Scientist: The target is a helix-turn-helix transcriptional regulator from Mammaliicoccus sciuri: MNKNLYSEDELEELFKYVVKELQSCRQEAKKSQNDVGNDLGISPANLSRIERGKAKTTSFVQILKIVNYYGLDLAVVMQKAMRKYEVDRSFKKES

The starting antibody Fv is: VH: QVQLVESGGGLVQPGRSLRLSCAASGFTISDYDMHWVRQVPGKGLEWVSGIDSRNGDIVYADFVKGRFTIARDNAKNSLFLQMNSLRAEDTALYYCAKIVISPYVDTQIYSVWGQGTTVTVSS VL: AIQMTQSPSSLSASVGDRVTITCRTSQTVSKYLNWYQQKPGKAPKLLIYDATTLLSGVPSRFSGSGYGTDFTLTISSLQPEDFATYFCQQGLTFLVAFGQGTKVEIK

Folding the sequences together gives this model.
């Protein structure tokens, strides 16, 4: 029985949408994980792990650092991620 | 699974009336914006009417001019379109369609369509 | 109501061709332009929303571009299953509008 709006699995899936927005920003900036990692002091392997949505090994402060690095508005990033997640989730539940 | 099934179409003479039904299953119809959209033979899709789930507001396309009435019966989990004073140009395949609803999706994206019910208005 | 115009009305193309369909709106809809695919006897299916965002599970050969009033759907390498009619739909306002459709025929 779900007592919350989202299950644990749904929250982990949502997190993947958030970090996908950040990955897209890196790719649009034409930067490798190595480039961004060097600038932030994060190993490329750790950045790869973050971008693949490994929620249990990613802190919120790490997300803030990456958002700040790209000069992004966190609220905008979250709204974009939530919109994409909710659209996809809506089609899964209805198909 | 989520499903919409339209019914009530048929062949009618101009000036007559039809009532279309749309039975929803797999979701609560009152939680979602619901629209009627028609597909005119040899032409594209035309939006007909909708009910806003948040405030219950009803909006109609200009071409209905008070001839059509959209209604929702929550007990039957069904949407209806009462079509009066039918004209030849109302001939179309009528779809019932569901809009994506979320605090984060405030624009119109159709997620589920029925298979449609055909209305033919001919002398 | 917002008027929607698609070009072309129909086209014939071979498997492997790049296909481009345009949609123009009578007033800005920002990014809120959606693309649907409809096969004969079936209801429309969403391909792209917000001008450029592919719905999860849609093949990457489909792409969308545009903002404001001019939008494009591209199929980079046409496949036999892409034979269908394509519709644009503005979703900015509750009063929805559709383009008249573009029929894609495989030659």
């Amino acid at each position: 029985m779900n007592k919350n709006l989202y299950s644990e699995d749904e929250l982990e899936e949502l997190f993947k949408y958030v970090v996908k927005e950040l990955q897209s920003c890196r790719q649009e900036a034409k930067k490798s994980q190595n480039d961004v990692g060097n600038d932030l002091g994060i190993s490329p392997a750790n950045l790869s792990r973050i971008e693949r949505g490994k929620a249990k090994t990613t802190s919120f402060v790490q997300i803030l650092k990456i958002v700040n690095y790209y000069g992004l508005d966190l609220a905008v990033v979250m709204q974009k991620a939530m919109r994409k997640y909710e659209v996809d989730r809506s089609f899964k539940k209805e198909s | 699974q989520v499903q919409l099934v339209e019914s009530g179409g048929g062949l009618v003479q101009p000036g007559r009336s039809l009532r279309l039904s749309c039975a929803a299953s797999g979701f609560t119809i009152s939680d979602y914006d619901m629209h009627w959209v028609r597909q005119v033979p040899g032409k594209g899709l035309e939006w007909v009417s909708g009910i806003d789930s948040r405030n219950g507001d009803i909006v109609y396309a200009d071409f209905v001019k008070g001839r059509f009435t959209i209604a929702r019966d929550n007990a039957k989990n069904s949407l209806f379109l009462q079509m009066n004073s039918l004209r030849a140009e109302d001939t179309a395949l009528y779809y019932c369609a569901k809009i994506v609803i979320s605090p984060y999706v405030d624009t119109q994206i159709y997620s589920v369509w029925g298979q449609g019910t055909t209305v033919t208005v001919s002398s | 109501a917002i008027q929607m115009t698609q070009s072309p009305s129909s086209l014939s193309a071979s498997v492997g061709d790049r296909v481009t369909i345009t949609c123009r709106t009578s007033q800005t809809v920002s990014k809120y332009l959606n693309w649907y695919q409809q096969k004969p006897g079936k209801a429309p299916k969403l391909l792209i929303y917000d001008a450029t965002t592919l719905l999860s599970g849609v093949p990457s050969r489909f792409s969308g571009s545009g903002y404001g009033t001019d939008f494009t759907l591209t199929i980079s390498s046409l496949q036999p299953e892409d034979f269908a009619t394509y519709f644009c739909q503005q979703g900015l306002t509750f009063l929805v509008a559709f383009g008249q459709g573009t029929k894609v025929e495989i030659k």

Where do they meet?

Colleague: Along a target helix, from M82 to E94. Heavy-chain CDR-H3 runs beside it, while the light chain contacts target R83, V87 and F91. Numbering is sequential along each chain. All structures and effects here are computed, and none has been checked by experiment.

Scientist: What does heavy-chain S111->L with light-chain Y32->D do to affinity?

Colleague: It lowers predicted affinity. Heavy-chain S111 hydrogen-bonds to target E94 and rests against F91, while light-chain Y32 packs against target R83. Leucine cannot make that bond, and aspartate lacks the ring. Either could matter, but the mutant has no reliable pose to inspect.

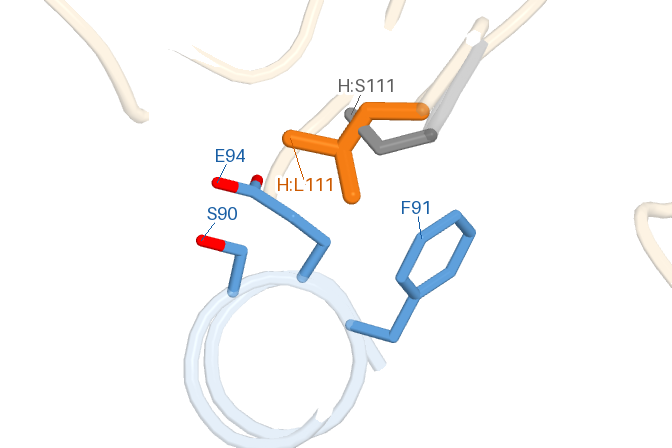
Heavy-chain S111->L near target S90, F91 and E94, with the old side chain gray, the new one orange and target residues blue. Throughout, dashed lines are the polar contacts of just the one model drawn; some don't hold up in repeat predictions, and the text doesn't count them.

Scientist: Should heavy-chain Y104->N with light-chain Y32->F/T53->N go into affinity maturation?

Colleague: No; it seems to undermine predicted binding. The original residues lie against target M82, R83 and K84, respectively. The substitutions remove a heavy-chain ring and light-chain hydroxyls, but the mutant's placement is too uncertain to assign blame.

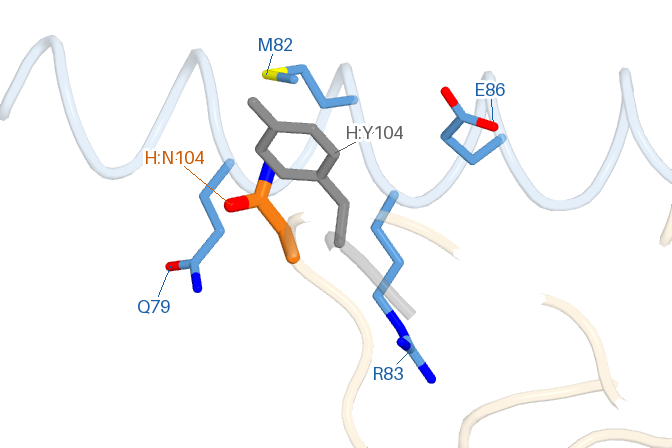
Heavy-chain Y104->N near target Q79, M82, R83 and E86.

Scientist: Is heavy-chain Y104->L with light-chain Y32->R/L55->W a gain-of-binding mutant?

Colleague: No, it is predicted to lose a lot of binding. Arginine brings positive charge toward target R83, and tryptophan adds bulk where leucine meets target F91. Repulsion and crowding are plausible, though no dependable pose shows them.

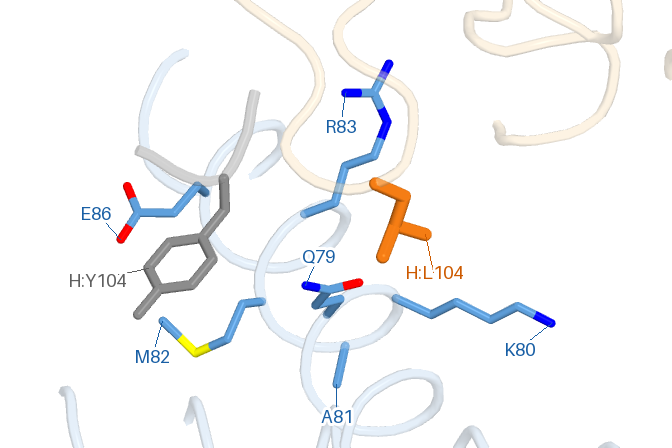
Heavy-chain Y104->L, laid onto the earlier pose, near target M82, R83 and E86.

Scientist: What's the likely effect of heavy-chain I101->K/P103->R?

Colleague: Likely a gain in binding. Neither position touches the target consistently before or after, so contacts don't explain it. Removing proline may free the loop, or positive charge may suit nearby target acids. This becomes the best design so far, and both substitutions carry forward.

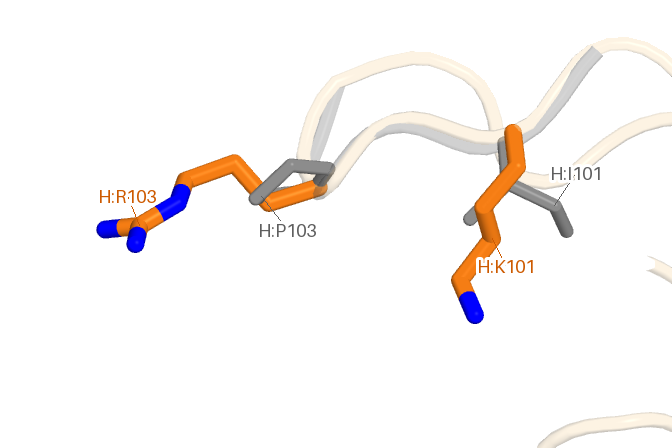
Heavy-chain I101->K/P103->R, with no target residue close enough to draw.

Scientist: Is heavy-chain Y104->F/V105->K with light-chain Y49->D harmful or helpful?

Colleague: Very harmful, by prediction, and no convincing pose emerges. In the best design so far, heavy-chain Y104 touches target M82 and E86, and V105 touches target R83 and V87. Light-chain Y49 also covers that valine. Surrounding a nonpolar side chain with charges may be costly.

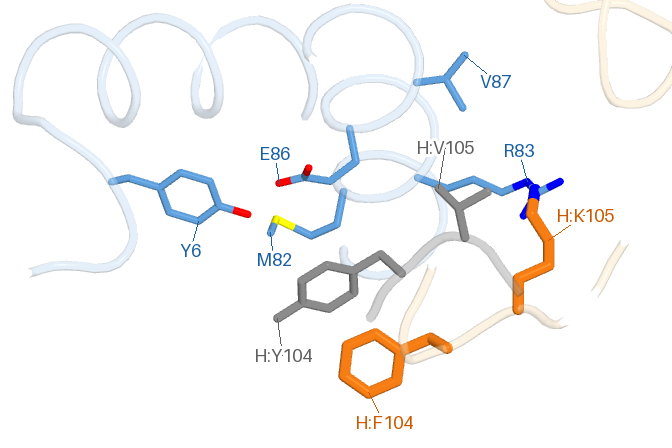
Heavy-chain Y104->F/V105->K, laid onto the earlier pose, near target M82, R83, E86 and V87.

Scientist: What does heavy-chain T107->R with light-chain L55->F do to affinity?

Colleague: It sharply lowers predicted affinity. Threonine hydrogen-bonds to target R83, which an arginine could repel. Phenylalanine again enlarges the light-chain residue facing target F91. With the binding position unresolved, both remain suspects.

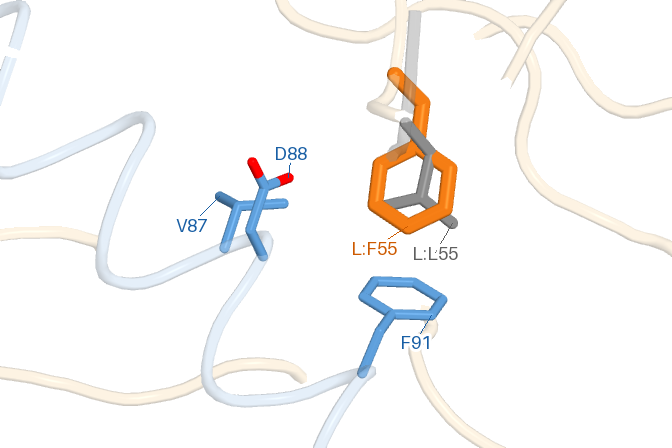
Light-chain L55->F near target V87, D88 and F91.

Scientist: Should heavy-chain Y104->I/Q108->R go into affinity maturation?

Colleague: No; predicted binding weakens. Isoleucine keeps tyrosine's contact with target M82 but not E86, and position 108 makes no lasting contact either way. Light-chain Y32 gains a hydrogen bond to target Q79, but heavy-chain T107 loses its bond to target R83 and other loop contacts slip. The loop may sit less well.

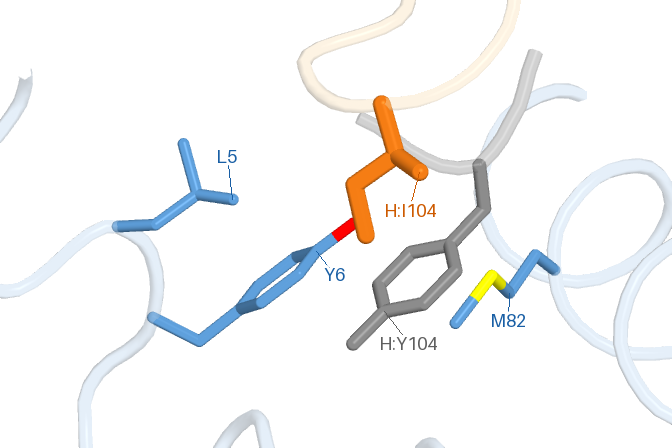
Heavy-chain Y104->I near target L5, Y6 and M82, with the old binder laid onto the new pose.

Scientist: Is heavy-chain T107->P/S111->A with light-chain Y49->F a gain-of-binding mutant?

Colleague: No, it shows a large predicted loss and no trustworthy pose. Each substitution removes a hydroxyl. The heavy-chain ones bond to target R83 and E94, while the light-chain tyrosine packs on target V87. Proline could also distort the loop, so the causes can't be separated.

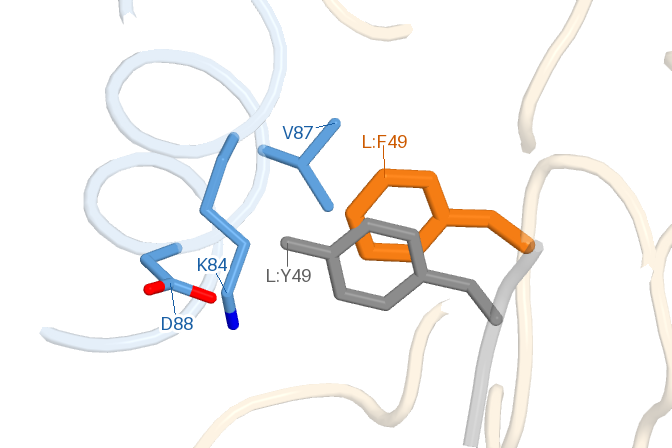
Light-chain Y49->F near target K84, V87 and D88.

Scientist: What's the likely effect of heavy-chain T107->W/Y110->W with light-chain L55->Y?

Colleague: Likely a large loss in binding. Heavy-chain Y110 only grazes target F91, which light-chain L55 packs against, and heavy-chain T107 meets target R83. All the replacements are bulkier, so crowding is a reasonable guess, although the mutant cannot be placed reliably.

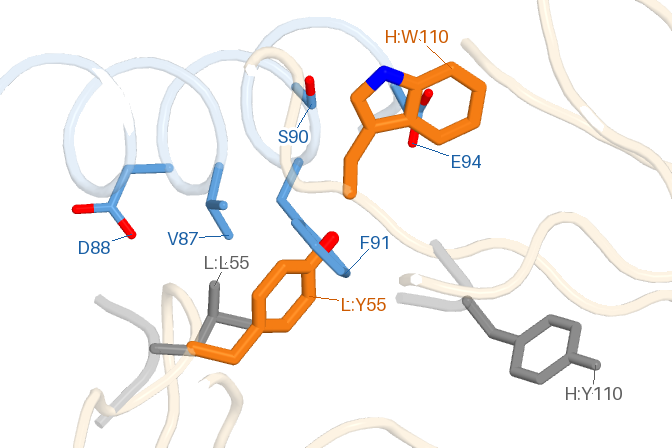
Heavy-chain Y110->W and light-chain L55->Y, laid onto the earlier pose, near target V87, F91 and E94.

Scientist: Is heavy-chain T107->I/Q108->R with light-chain K31->Y harmful or helpful?

Colleague: Very helpful, in the prediction. Isoleucine trades threonine's hydrogen bond for packing against target R83 and E86. Light-chain K31 had put positive charge near target R83, whereas tyrosine hydrogen-bonds to target Q79 and packs against K80. Heavy-chain R108 still has no steady contact.

The pose shifts too. Heavy-chain K98 gains a bond to target S90, V100 gains packing on the helix, and Y104 leaves target M82 for N4 and Y6. Better packing and less repulsion probably help, but no substitution earns the credit alone. All three carry forward in the best design so far.

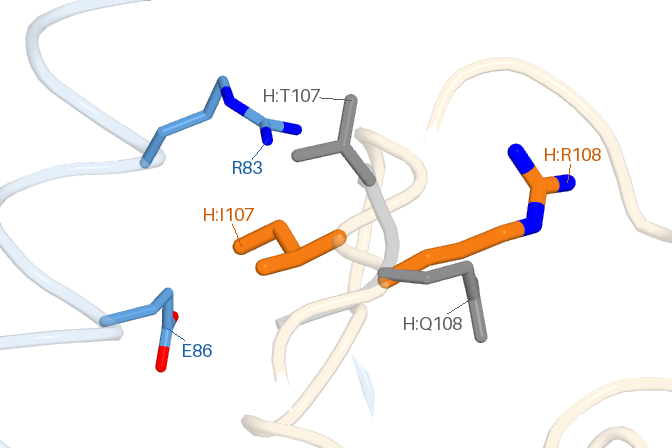
Heavy-chain T107->I/Q108->R near target R83 and E86, with the old binder laid onto the new pose.

Scientist: What does heavy-chain Y110->W with light-chain Y49->L/T53->E do to affinity?

Colleague: It greatly lowers predicted affinity. Tryptophan only brushes target F91, as tyrosine did, and leucine keeps contact with target K84 and V87. Glutamate forms a salt bridge with target K80 but also approaches target E21. That repulsion, and heavy-chain K98 losing its bond to target S90, may outweigh the new bridge.

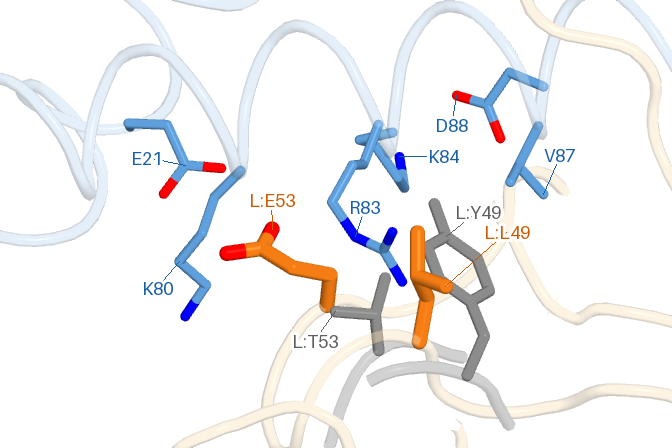
Light-chain Y49->L/T53->E near target E21, K80, K84 and V87.

Scientist: Should heavy-chain Y104->G/Y110->F go into affinity maturation?

Colleague: It's optional; predicted binding seems unaffected. Glycine gives up tyrosine's packing on target N4 and Y6 and its bond to the N4 backbone, while phenylalanine still skims target F91. Heavy-chain R103 gains a backbone hydrogen bond with target Y6, perhaps compensating. The ring at 104 looks dispensable here, but the best design so far is unchanged.

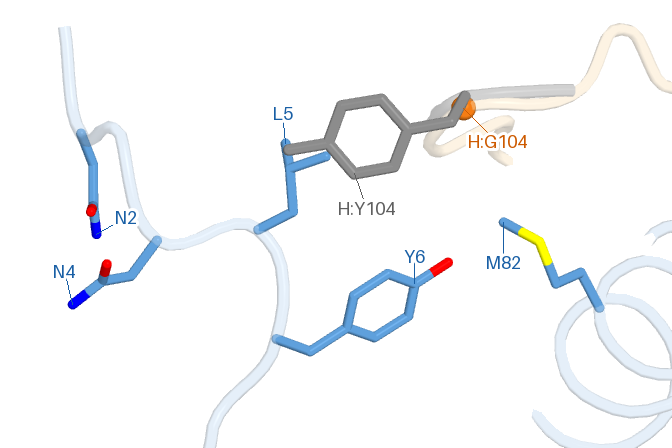
Heavy-chain Y104->G near target N4, Y6 and M82.

Scientist: Is heavy-chain S102->A/S111->P a gain-of-binding mutant?

Colleague: No, it loses predicted binding. Position 102 hardly touches target N4 either way. Proline at 111 packs against target S90 and F91 but cannot make serine's hydrogen bonds to S90 and E94. Heavy-chain G26 and F27 pick up contacts with target E94, apparently without making up the difference.

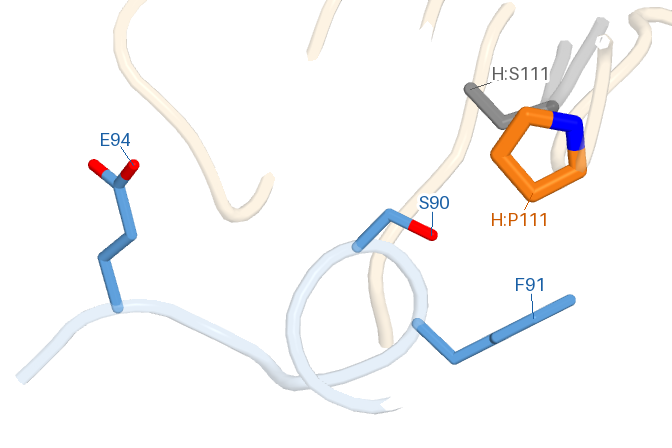
Heavy-chain S111->P near target S90, F91 and E94.

Scientist: What's the likely effect of heavy-chain K98->T/Y104->L/D106->Y?

Colleague: Likely a loss in binding. Threonine gives up lysine's salt bridge with target E94 and hydrogen bond to S90. Leucine packs on target Y6 and M82 instead of N4 and Y6, and position 106 keeps its backbone bond to target R83. Since even glycine was tolerated at 104, the missing lysine is my leading suspect.

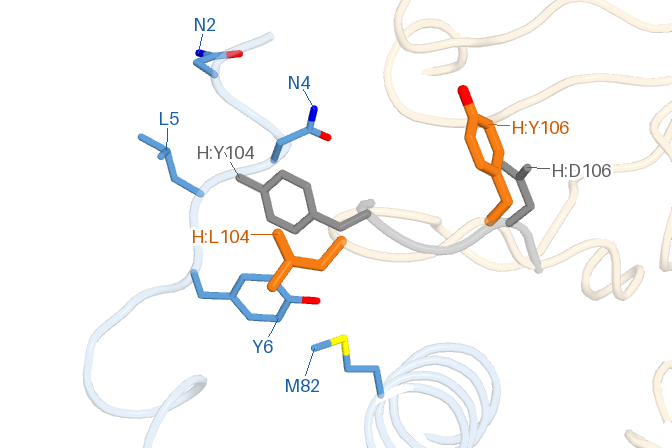
Heavy-chain Y104->L/D106->Y near target N4, Y6 and M82.

Scientist: Is heavy-chain S111->N with light-chain D50->A harmful or helpful?

Colleague: Harmful, as modelled. Asparagine still bonds to target E94, reaches the S90 backbone and touches F91. Alanine, however, loses aspartate's salt bridge and most of its contact with target R83. The pose shifts, and heavy-chain V100 comes off target E86 and V87. The lost charge pair is a plausible cause, though it isn't isolated.

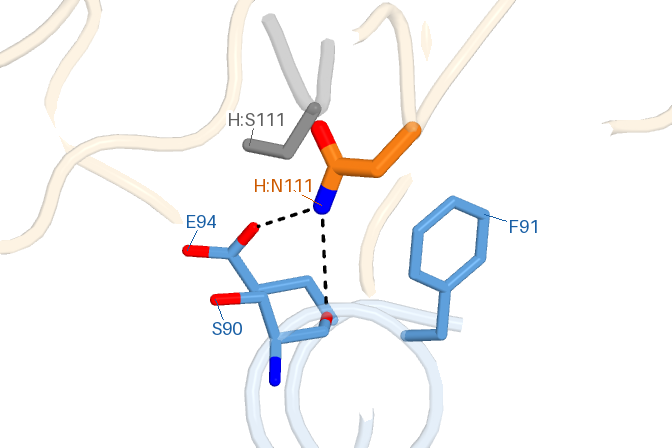
Heavy-chain S111->N near target S90, F91 and E94.

Scientist: What does heavy-chain K101->G/D106->N with light-chain L55->M do to affinity?

Colleague: It lowers predicted affinity, though the substituted positions lose little directly. Position 101 remains marginal, 106 keeps its backbone bond, and methionine touches target V87 as well as F91. But heavy-chain R103 loses a salt bridge with target E86, perhaps because glycine loosens the loop.

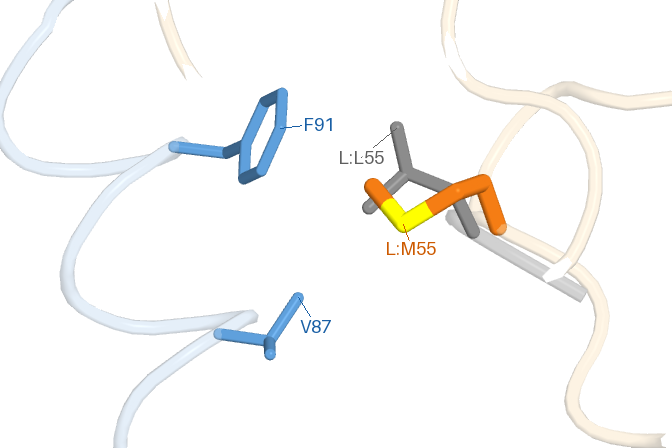
Light-chain L55->M near target V87 and F91.

Scientist: Should heavy-chain R103->Y/I107->W go into affinity maturation?

Colleague: No; it seems to undermine predicted binding severely. In the best design so far, R103 forms salt bridges with target E10 and E86, despite nearby R89, and bonds to the target L5 backbone. Tyrosine only packs against L5 and Y6. Tryptophan keeps isoleucine's contact with target R83 but exchanges E86 for Q79. Both substitutions thus let go of target E86, which may explain the drop.

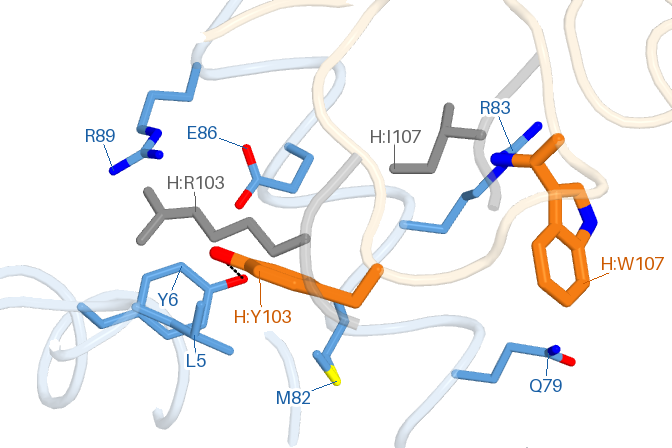
Heavy-chain R103->Y/I107->W near target L5, Y6, R83 and E86.

Scientist: Which design comes out best overall?

Colleague: The one with heavy-chain I101->K/P103->R/T107->I/Q108->R and light-chain K31->Y. Its predicted binding is far better than the start's, though the modelled interface is only moderately certain.

Its sequence is: VH: QVQLVESGGGLVQPGRSLRLSCAASGFTISDYDMHWVRQVPGKGLEWVSGIDSRNGDIVYADFVKGRFTIARDNAKNSLFLQMNSLRAEDTALYYCAKIVKSRYVDIRIYSVWGQGTTVTVSS VL: AIQMTQSPSSLSASVGDRVTITCRTSQTVSYYLNWYQQKPGKAPKLLIYDATTLLSGVPSRFSGSGYGTDFTLTISSLQPEDFATYFCQQGLTFLVAFGQGTKVEIK

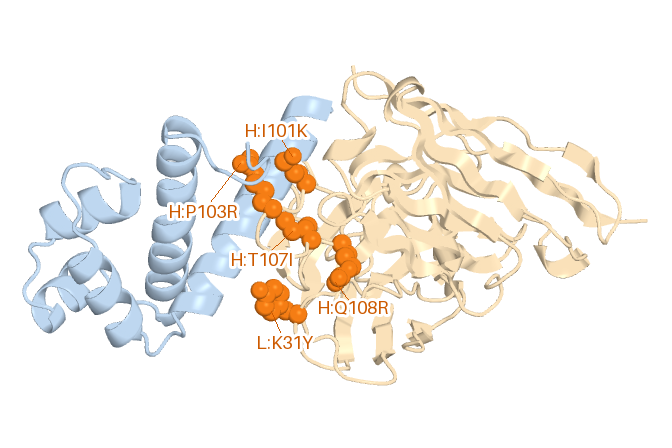
The final complex, with the target pale blue, the binder pale orange and side chains that differ from the start as orange spheres.

Scientist: So what does this target want from a binder?

Colleague: The predictions favor matched charges around a closely packed helix. Heavy-chain R103 pairs with target E10 and E86, heavy-chain K98 with target E94, and light-chain D50 with target R83. Heavy-chain 111 seems to suit a small hydrogen-bonding serine beside target S90 and E94.

For packing, they favor medium-sized nonpolar side chains at heavy-chain V100, V105 and I107, and at light-chain L55 against target F91. Light-chain tyrosines at 31, 32 and 49 cover the target from Q79 to V87. Heavy-chain 104 looks less demanding.

They disfavor light-chain positive charge beside target R83, aromatic rings at light-chain 55, tryptophan at heavy-chain 107 or 110, and removing the salt bridges. Every mutant combines substitutions, so each of these preferences is an inference.